Binder mutations against an Acaryochloris DUF4878 protein

The target is a DUF4878 domain-containing protein from Acaryochloris.

Target sequence: MVAMQRLGSLLGVLLITACADHGVHSTPERVVQKVFDVATSKNYEELRGLCAPEADQGIQKICDLADAEKEAQERFSADISKGSLAQSQINGDKATVSLNNEDGKEDGKVFLVRKEGRWYLVSGE

Starting binder: NPPPGAYLKDPLLAFIIYLFLKEVRERGDAEALRRNPYFQRALREAERRGLSPEIPEAYRRVQ

Predicted structure:
Amino acid sequence: MVAMQRLGSLLGVLLITACADHGVHSTPERVVQKVFDVATSKNYEELRGLCAPEADQGIQKICDLADAEKEAQERFSADISKGSLAQSQINGDKATVSLNNEDGKEDGKVFLVRKEGRWYLVSGE
Amino acid sequence: NPPPGAYLKDPLLAFIIYLFLKEVRERGDAEALRRNPYFQRALREAERRGLSPEIPEAYRRVQ
Repeated sequence: MVAMQRLGSLLGVLLITACADHGVHSTPERVVQKVFDVATSKNYEELRGLCAPEADQGIQKICDLADAEKEAQERFSADISKGSLAQSQINGDKATVSLNNEDGKEDGKVFLVRKEGRWYLVSGE
Repeated sequence: NPPPGAYLKDPLLAFIIYLFLKEVRERGDAEALRRNPYFQRALREAERRGLSPEIPEAYRRVQ
């Protein structure tokens, strides 16, 4: 009986995984949240494909972090995990997502574009 | 001394500045750094917050 009730959590994990993979590009917030999630999980391959082809050099290095040296990967996790997603604003096929710093105050922004219904990172500021 | 950008509280900018300074230090091309828009933004933000000496020092060290 107890083991049967725990099967629901396994099914829930499966559903969450499928939705997350399918929907990561569905909103600018989900794209940016994935960056923060990877800083904690250290599954750096999950950053691949988050960038538009025209992403600037800095943002592209984040999306290619799985190819980076371990020192850069560790620095990414240390720096990015101090922050969080704050708010987003969507204007047509462009979005701005603001970030919280380690003090919980808004500090910094990332810009995204939508291409064929999918959101991608373009630049930071 | 902490790396340049470590005093910036914007987590994305701090990491991106780290990457660019590391790259410029390895190449020794300080002029490429001056043209970098992320570095220019970091300088303006550091000046706004009164955190000036380490960014000029890091820039000098890559020359």

All structures and outcomes here come from computation, not from experiment.

What's the binding verdict on the binder mutations Lys9→Arg and Tyr18→Ala? Unfavorable: weaker predicted binding. In the parent sequence (the best design so far), Lys9 forms a salt bridge with target Asp103, and Tyr18 hydrogen-bonds to target Glu71. The mutant cannot be placed reliably, and either mutation could be responsible.

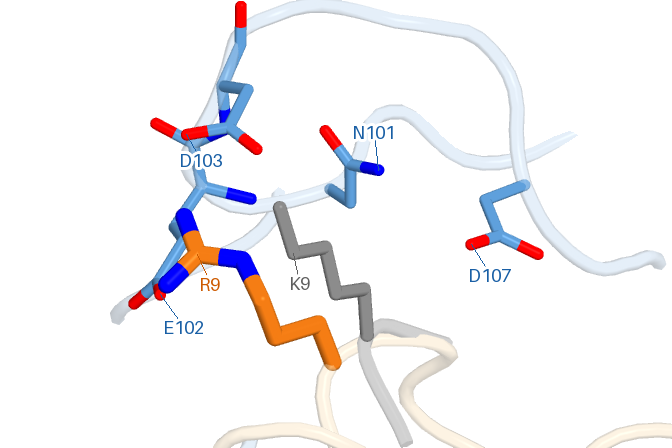
Lys9→Arg overlaid on the parent's pose, with the old side chain gray, the new one orange, and target Asn101, Glu102, Asp103 and Asp107 blue. The close-ups each come from a single predicted structure, whose polar contacts are dashed; the description keeps to bonds found in a majority of the models.

How would Tyr18→Phe with Arg41→Tyr change the interaction with the target? It is predicted to weaken it. Phenylalanine lacks the hydroxyl that bonds to target Glu71, while binder Arg41 only grazes the target. With no dependable model of the mutant complex, the cause stays open.

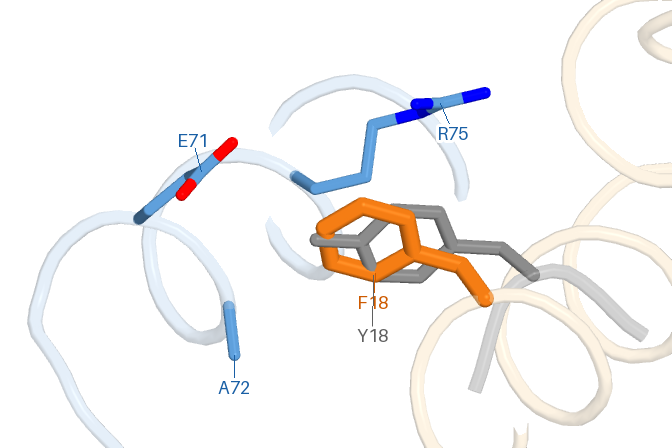
Tyr18→Phe beside target Glu71, Ala72 and Arg75.

Do Asp10→Tyr and Phe20→Thr push affinity up or down? Down, by prediction, and the binding mode becomes uncertain. Replacing Asp10 removes a like charge near target Asp107, but threonine probably cannot reproduce the contact of Phe20 with target Gln57, Gly58 and Lys61.

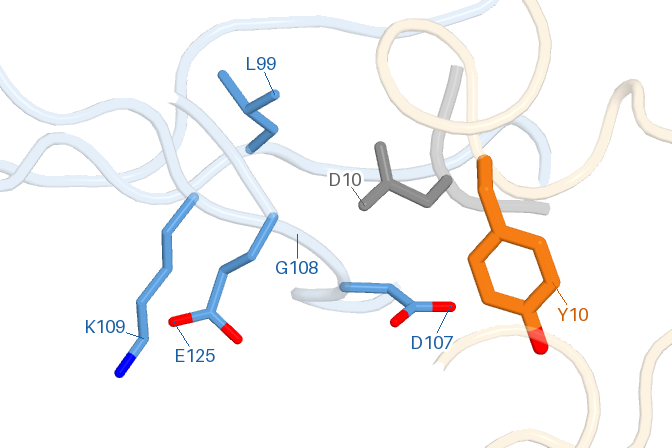
Asp10→Tyr near target Asp107, Gly108 and Glu125.

What's the verdict on Leu12→Gln? Unfavorable: weaker modelled binding, with no well-defined complex. Leu12 rests against target Ile62, Leu99 and Val110, a hydrophobic patch that likely offers a polar amide little in return for shedding its water.

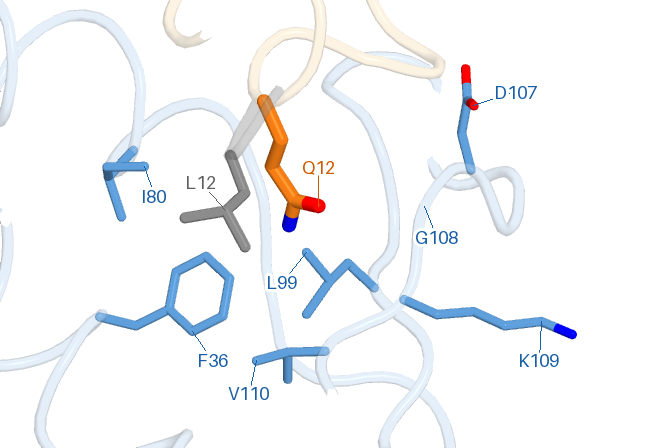
Leu12→Gln overlaid on the parent's pose, among target Phe36, Ile80, Leu99 and Val110.

How would Phe15→Ala with Lys22→Ile change the interaction? It would strengthen it greatly, the predictions say, and this mutant becomes the parent sequence. Phe15 touches target Ile62, Leu65, Arg75, Phe76 and Asp79, whereas alanine meets Ile80. Ile22 trades a salt bridge with target Glu69 for packing against Glu71, Ala72 and Arg75. Removing the ring may let the helix settle differently, though neither mutation is tested alone.

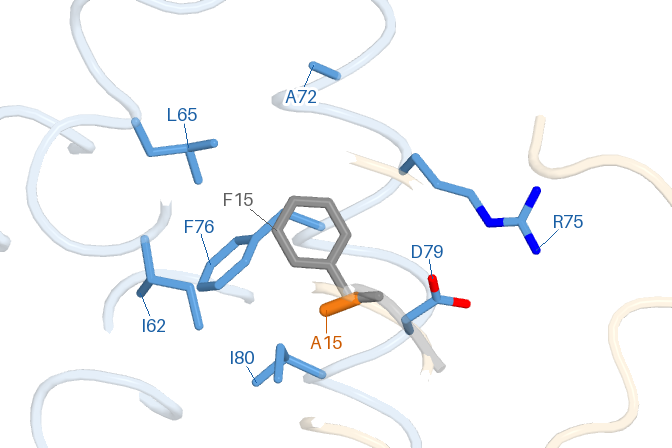
Phe15→Ala among target Ile62, Leu65, Phe76 and Ile80.

Does Phe20→Gln move affinity up or down? Far down, as computed. Phe20 lies against target Gln57 and Lys61, and without its ring no convincing bound arrangement emerges, which suggests that it anchors the helix.

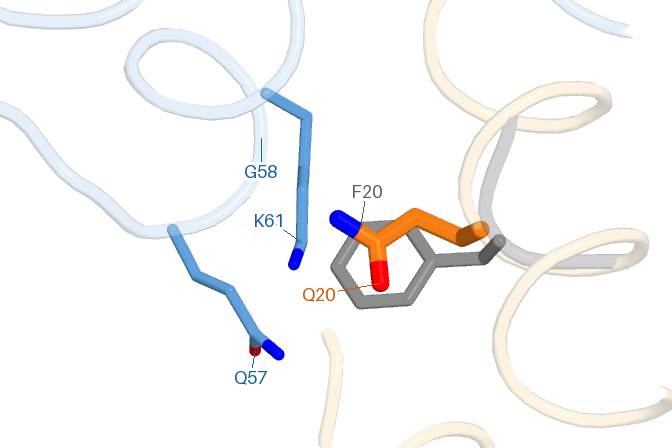
Phe20→Gln beside target Gln57, Gly58 and Lys61.

What's the binding verdict on Ala15→Trp with Tyr18→Asp? Unfavorable: much weaker predicted binding, with no reliable placement. Tryptophan may overfill the space by target Ile80, and aspartate gives up the ring that leans on target Arg75.

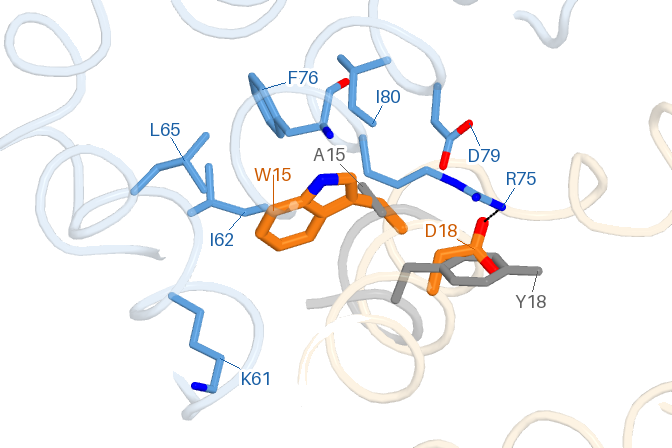
Ala15→Trp and Tyr18→Asp with target Ile62, Arg75, Phe76, Asp79 and Ile80.

How would Ala14→Ile change the interaction? It is expected to strengthen it, and the mutation is kept. Alanine scarcely reaches target Asp79, while the larger isoleucine packs against it, plausibly extending the interface. Binder Lys9 also gains contact with target Glu102.

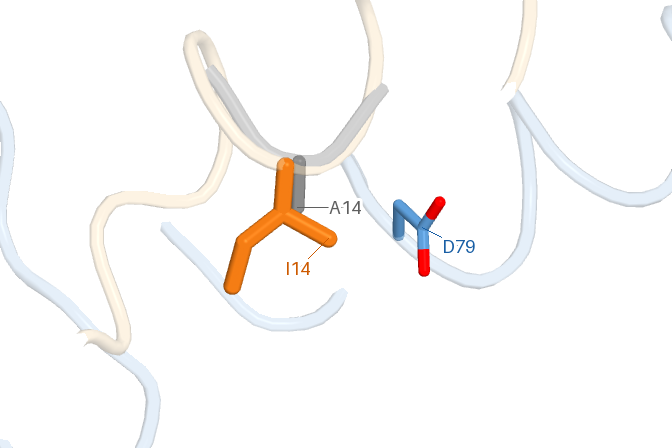
Ala14→Ile next to target Asp79.

Does Phe20→Glu push affinity up or down? Sharply down, in the model. Glutamate hydrogen-bonds to target Gln57 and forms a salt bridge with Lys61, the residues the ring covers. However, binder Asn36 and Tyr38 lose their hydrogen bonds to target Gln57 and the Gly58 backbone, respectively. The new polar contacts apparently cannot replace the ring and the network around it.

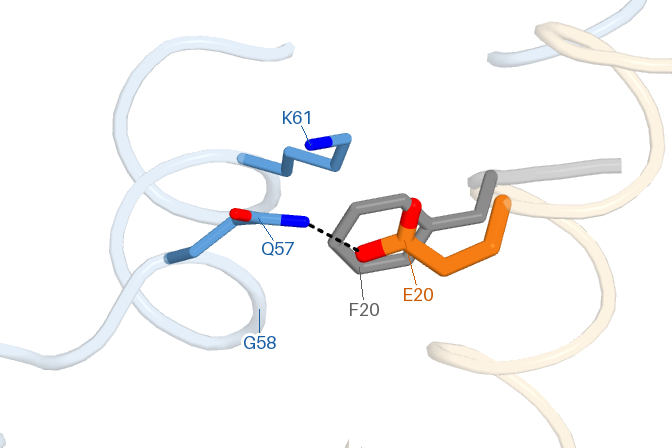
Phe20→Glu beside target Gln57, Gly58 and Lys61.

What's the verdict on Phe20→Gln now that the parent sequence carries Ile14? Unfavorable: far weaker computed binding. Glutamine keeps contact with target Lys61 but not Gln57, and binder Tyr38 again loses its hold on target Gln57 and Gly58. The ring seems to support its neighbors' contacts too.

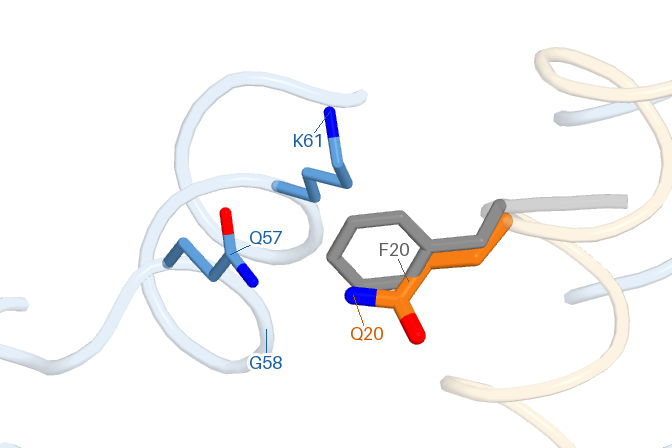
Phe20→Gln with target Gln57, Gly58 and Lys61.

How would Val24→Ala change the interaction? It would strengthen it, by prediction, and Ala24 joins the parent sequence. Neither side chain has lasting contact with the target, so the effect is presumably indirect. Binder Leu19 now reaches target Phe76, and binder Phe20 reaches target Gly58.

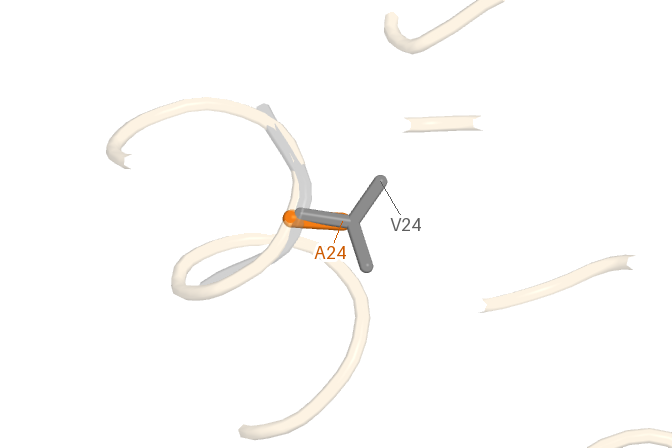
Val24→Ala, with no target residue near enough to show.

Do Leu12→Phe and Glu26→Arg push affinity up or down? Neither direction, the predictions suggest, so the parent sequence stays. Phe12 keeps leucine's contacts with target Leu99 and Val110 and exchanges Ile59 for Val35, Phe36, Ile62 and Ile80. Arg26 turns a like-charge pairing with target Glu69 into a salt bridge. These attractive contacts do not explain the lack of gain.

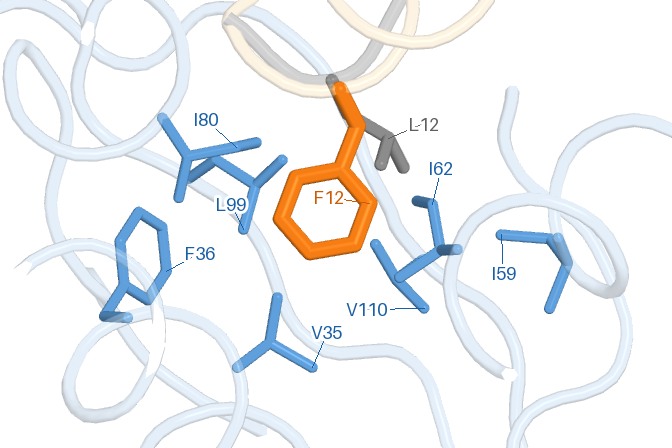
Leu12→Phe among target Val35, Phe36, Ile59, Ile62, Ile80, Leu99 and Val110.

What's the binding verdict on Tyr18→Phe with Ser52→Pro? Favorable: stronger predicted binding, and both carry forward. Either ring rests on target Arg75, and the parent's tyrosine no longer bonds to target Glu71. Binder position 52 makes no stable target contact. Proline might stiffen its loop, but the contacts do not account for the gain.

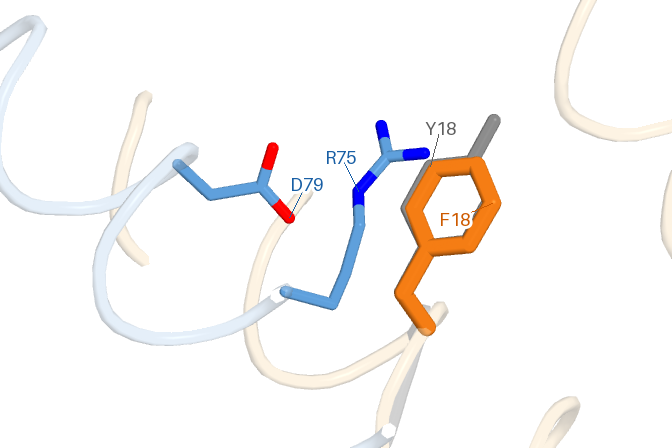
Tyr18→Phe beside target Arg75 and Asp79.

How would Leu12→Phe with Phe18→Tyr change the interaction? It likely wouldn't, according to the model, and neither is kept. Phe12 again reaches more of the target's hydrophobic pocket, while Tyr18 lies on target Arg75 just as phenylalanine does.

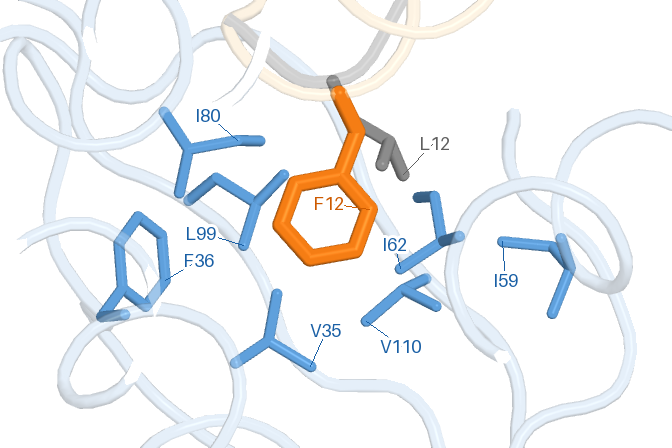
Leu12→Phe surrounded by target Phe36, Ile59, Leu99 and Val110.

Do Arg25→Ala and Glu54→Val send affinity up or down? Far down, as predicted. Arg25 loses its salt bridge with target Glu71, and Glu54 loses its own with target Arg75. Charge pairing along this target helix probably matters, although the share of each bridge is unknown.

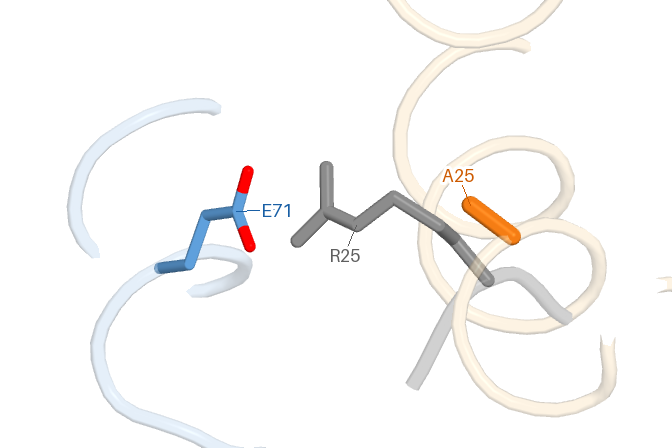
Arg25→Ala near target Glu71.

What's the verdict on Leu12→Phe alone? Indifferent: no real change in computed binding, so leucine stays. The ring makes its wider pocket contacts, while binder Pro11 loses touch with target Asn101. The pocket seems to accept either hydrophobic residue. Since adding Phe18→Tyr gives a similar result, that hydroxyl probably matters little here.

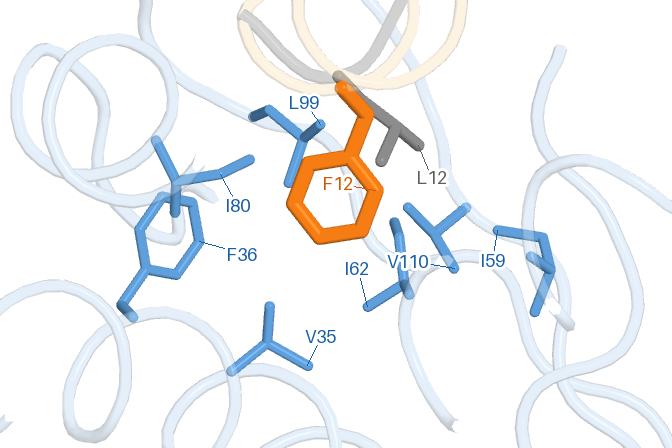
Leu12→Phe with target Val35, Phe36, Ile62, Ile80 and Leu99.

How would Lys9→Tyr with Ala15→Ser change the interaction? It is predicted to weaken it. Tyrosine forfeits the salt bridge with target Asp103 and only brushes Asn101 and Asp107. Serine still meets target Ile80, but brings a hydroxyl to a nonpolar spot. Either could be costly.

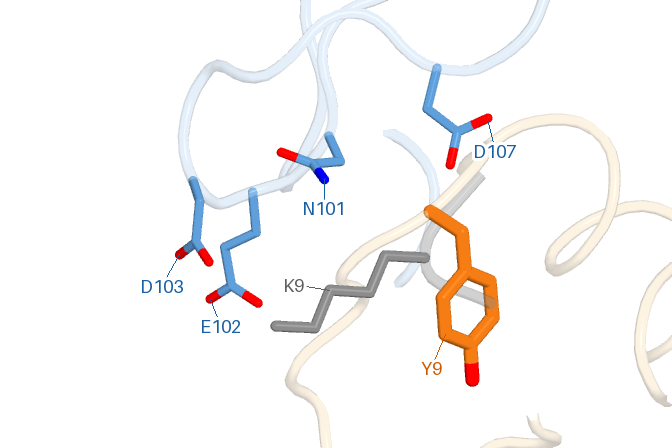
Lys9→Tyr near target Asn101, Glu102, Asp103 and Asp107.

Does Asp10→His push affinity up or down? Neither way, it seems from the prediction, and it is not kept. Histidine removes the like charge near target Asp107 and Glu125 and bonds to the Glu125 backbone. Binder Leu12 loses contact with target Val110, however, which may offset any benefit.

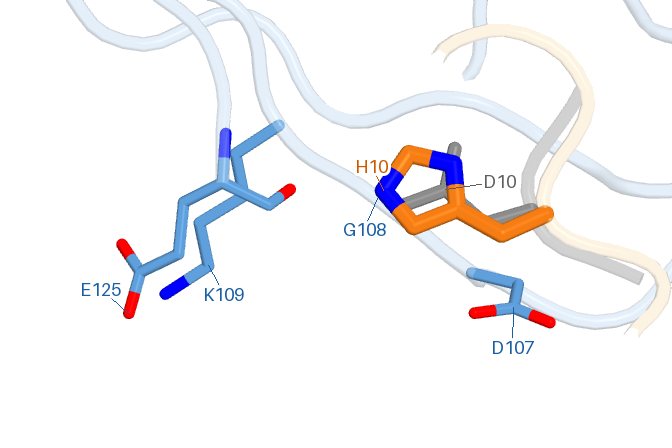
Asp10→His beside target Asp107, Gly108, Lys109 and Glu125.

The best design overall carries Ala14→Ile, Phe15→Ala, Tyr18→Phe, Lys22→Ile, Val24→Ala and Ser52→Pro, and is predicted to bind far better than the starting binder.

Its sequence: NPPPGAYLKDPLLIAIIFLFLIEARERGDAEALRRNPYFQRALREAERRGLPPEIPEAYRRVQ

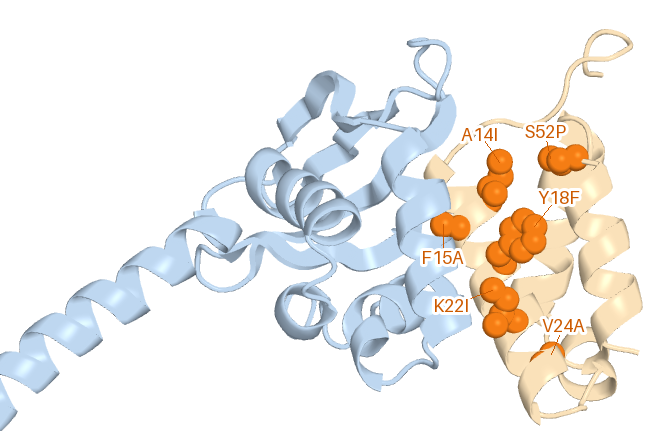
The final complex, with the target pale blue, the binder pale orange and the side chains that differ from the start as orange spheres.

What does this target want from a binder? The predictions favor a helix with a hydrophobic face. Binder position 12 takes leucine or phenylalanine against target Leu99 and Val110, binder Ile16 and Leu19 cover target Ile62, Leu65 and Phe76, and binder Phe20 lies over target Gln57, Gly58 and Lys61. They also favor isoleucine at binder position 14, alanine at 15 together with isoleucine at 22, an aromatic ring at 18, and alanine at 24.

Around that face, the favored design pairs binder Lys9, Glu23, Arg25, Arg49 and Glu54 with target Asp103, Lys61, Glu71, Asp107 and Arg75, respectively, while binder Asn36 and Tyr38 supply hydrogen bonds. The predictions argue most clearly against polar replacements at binder positions 12 and 20. On the less direct evidence of paired mutations, they also discourage a bulky residue at 15 and the loss of the salt bridges at 9, 25 and 54.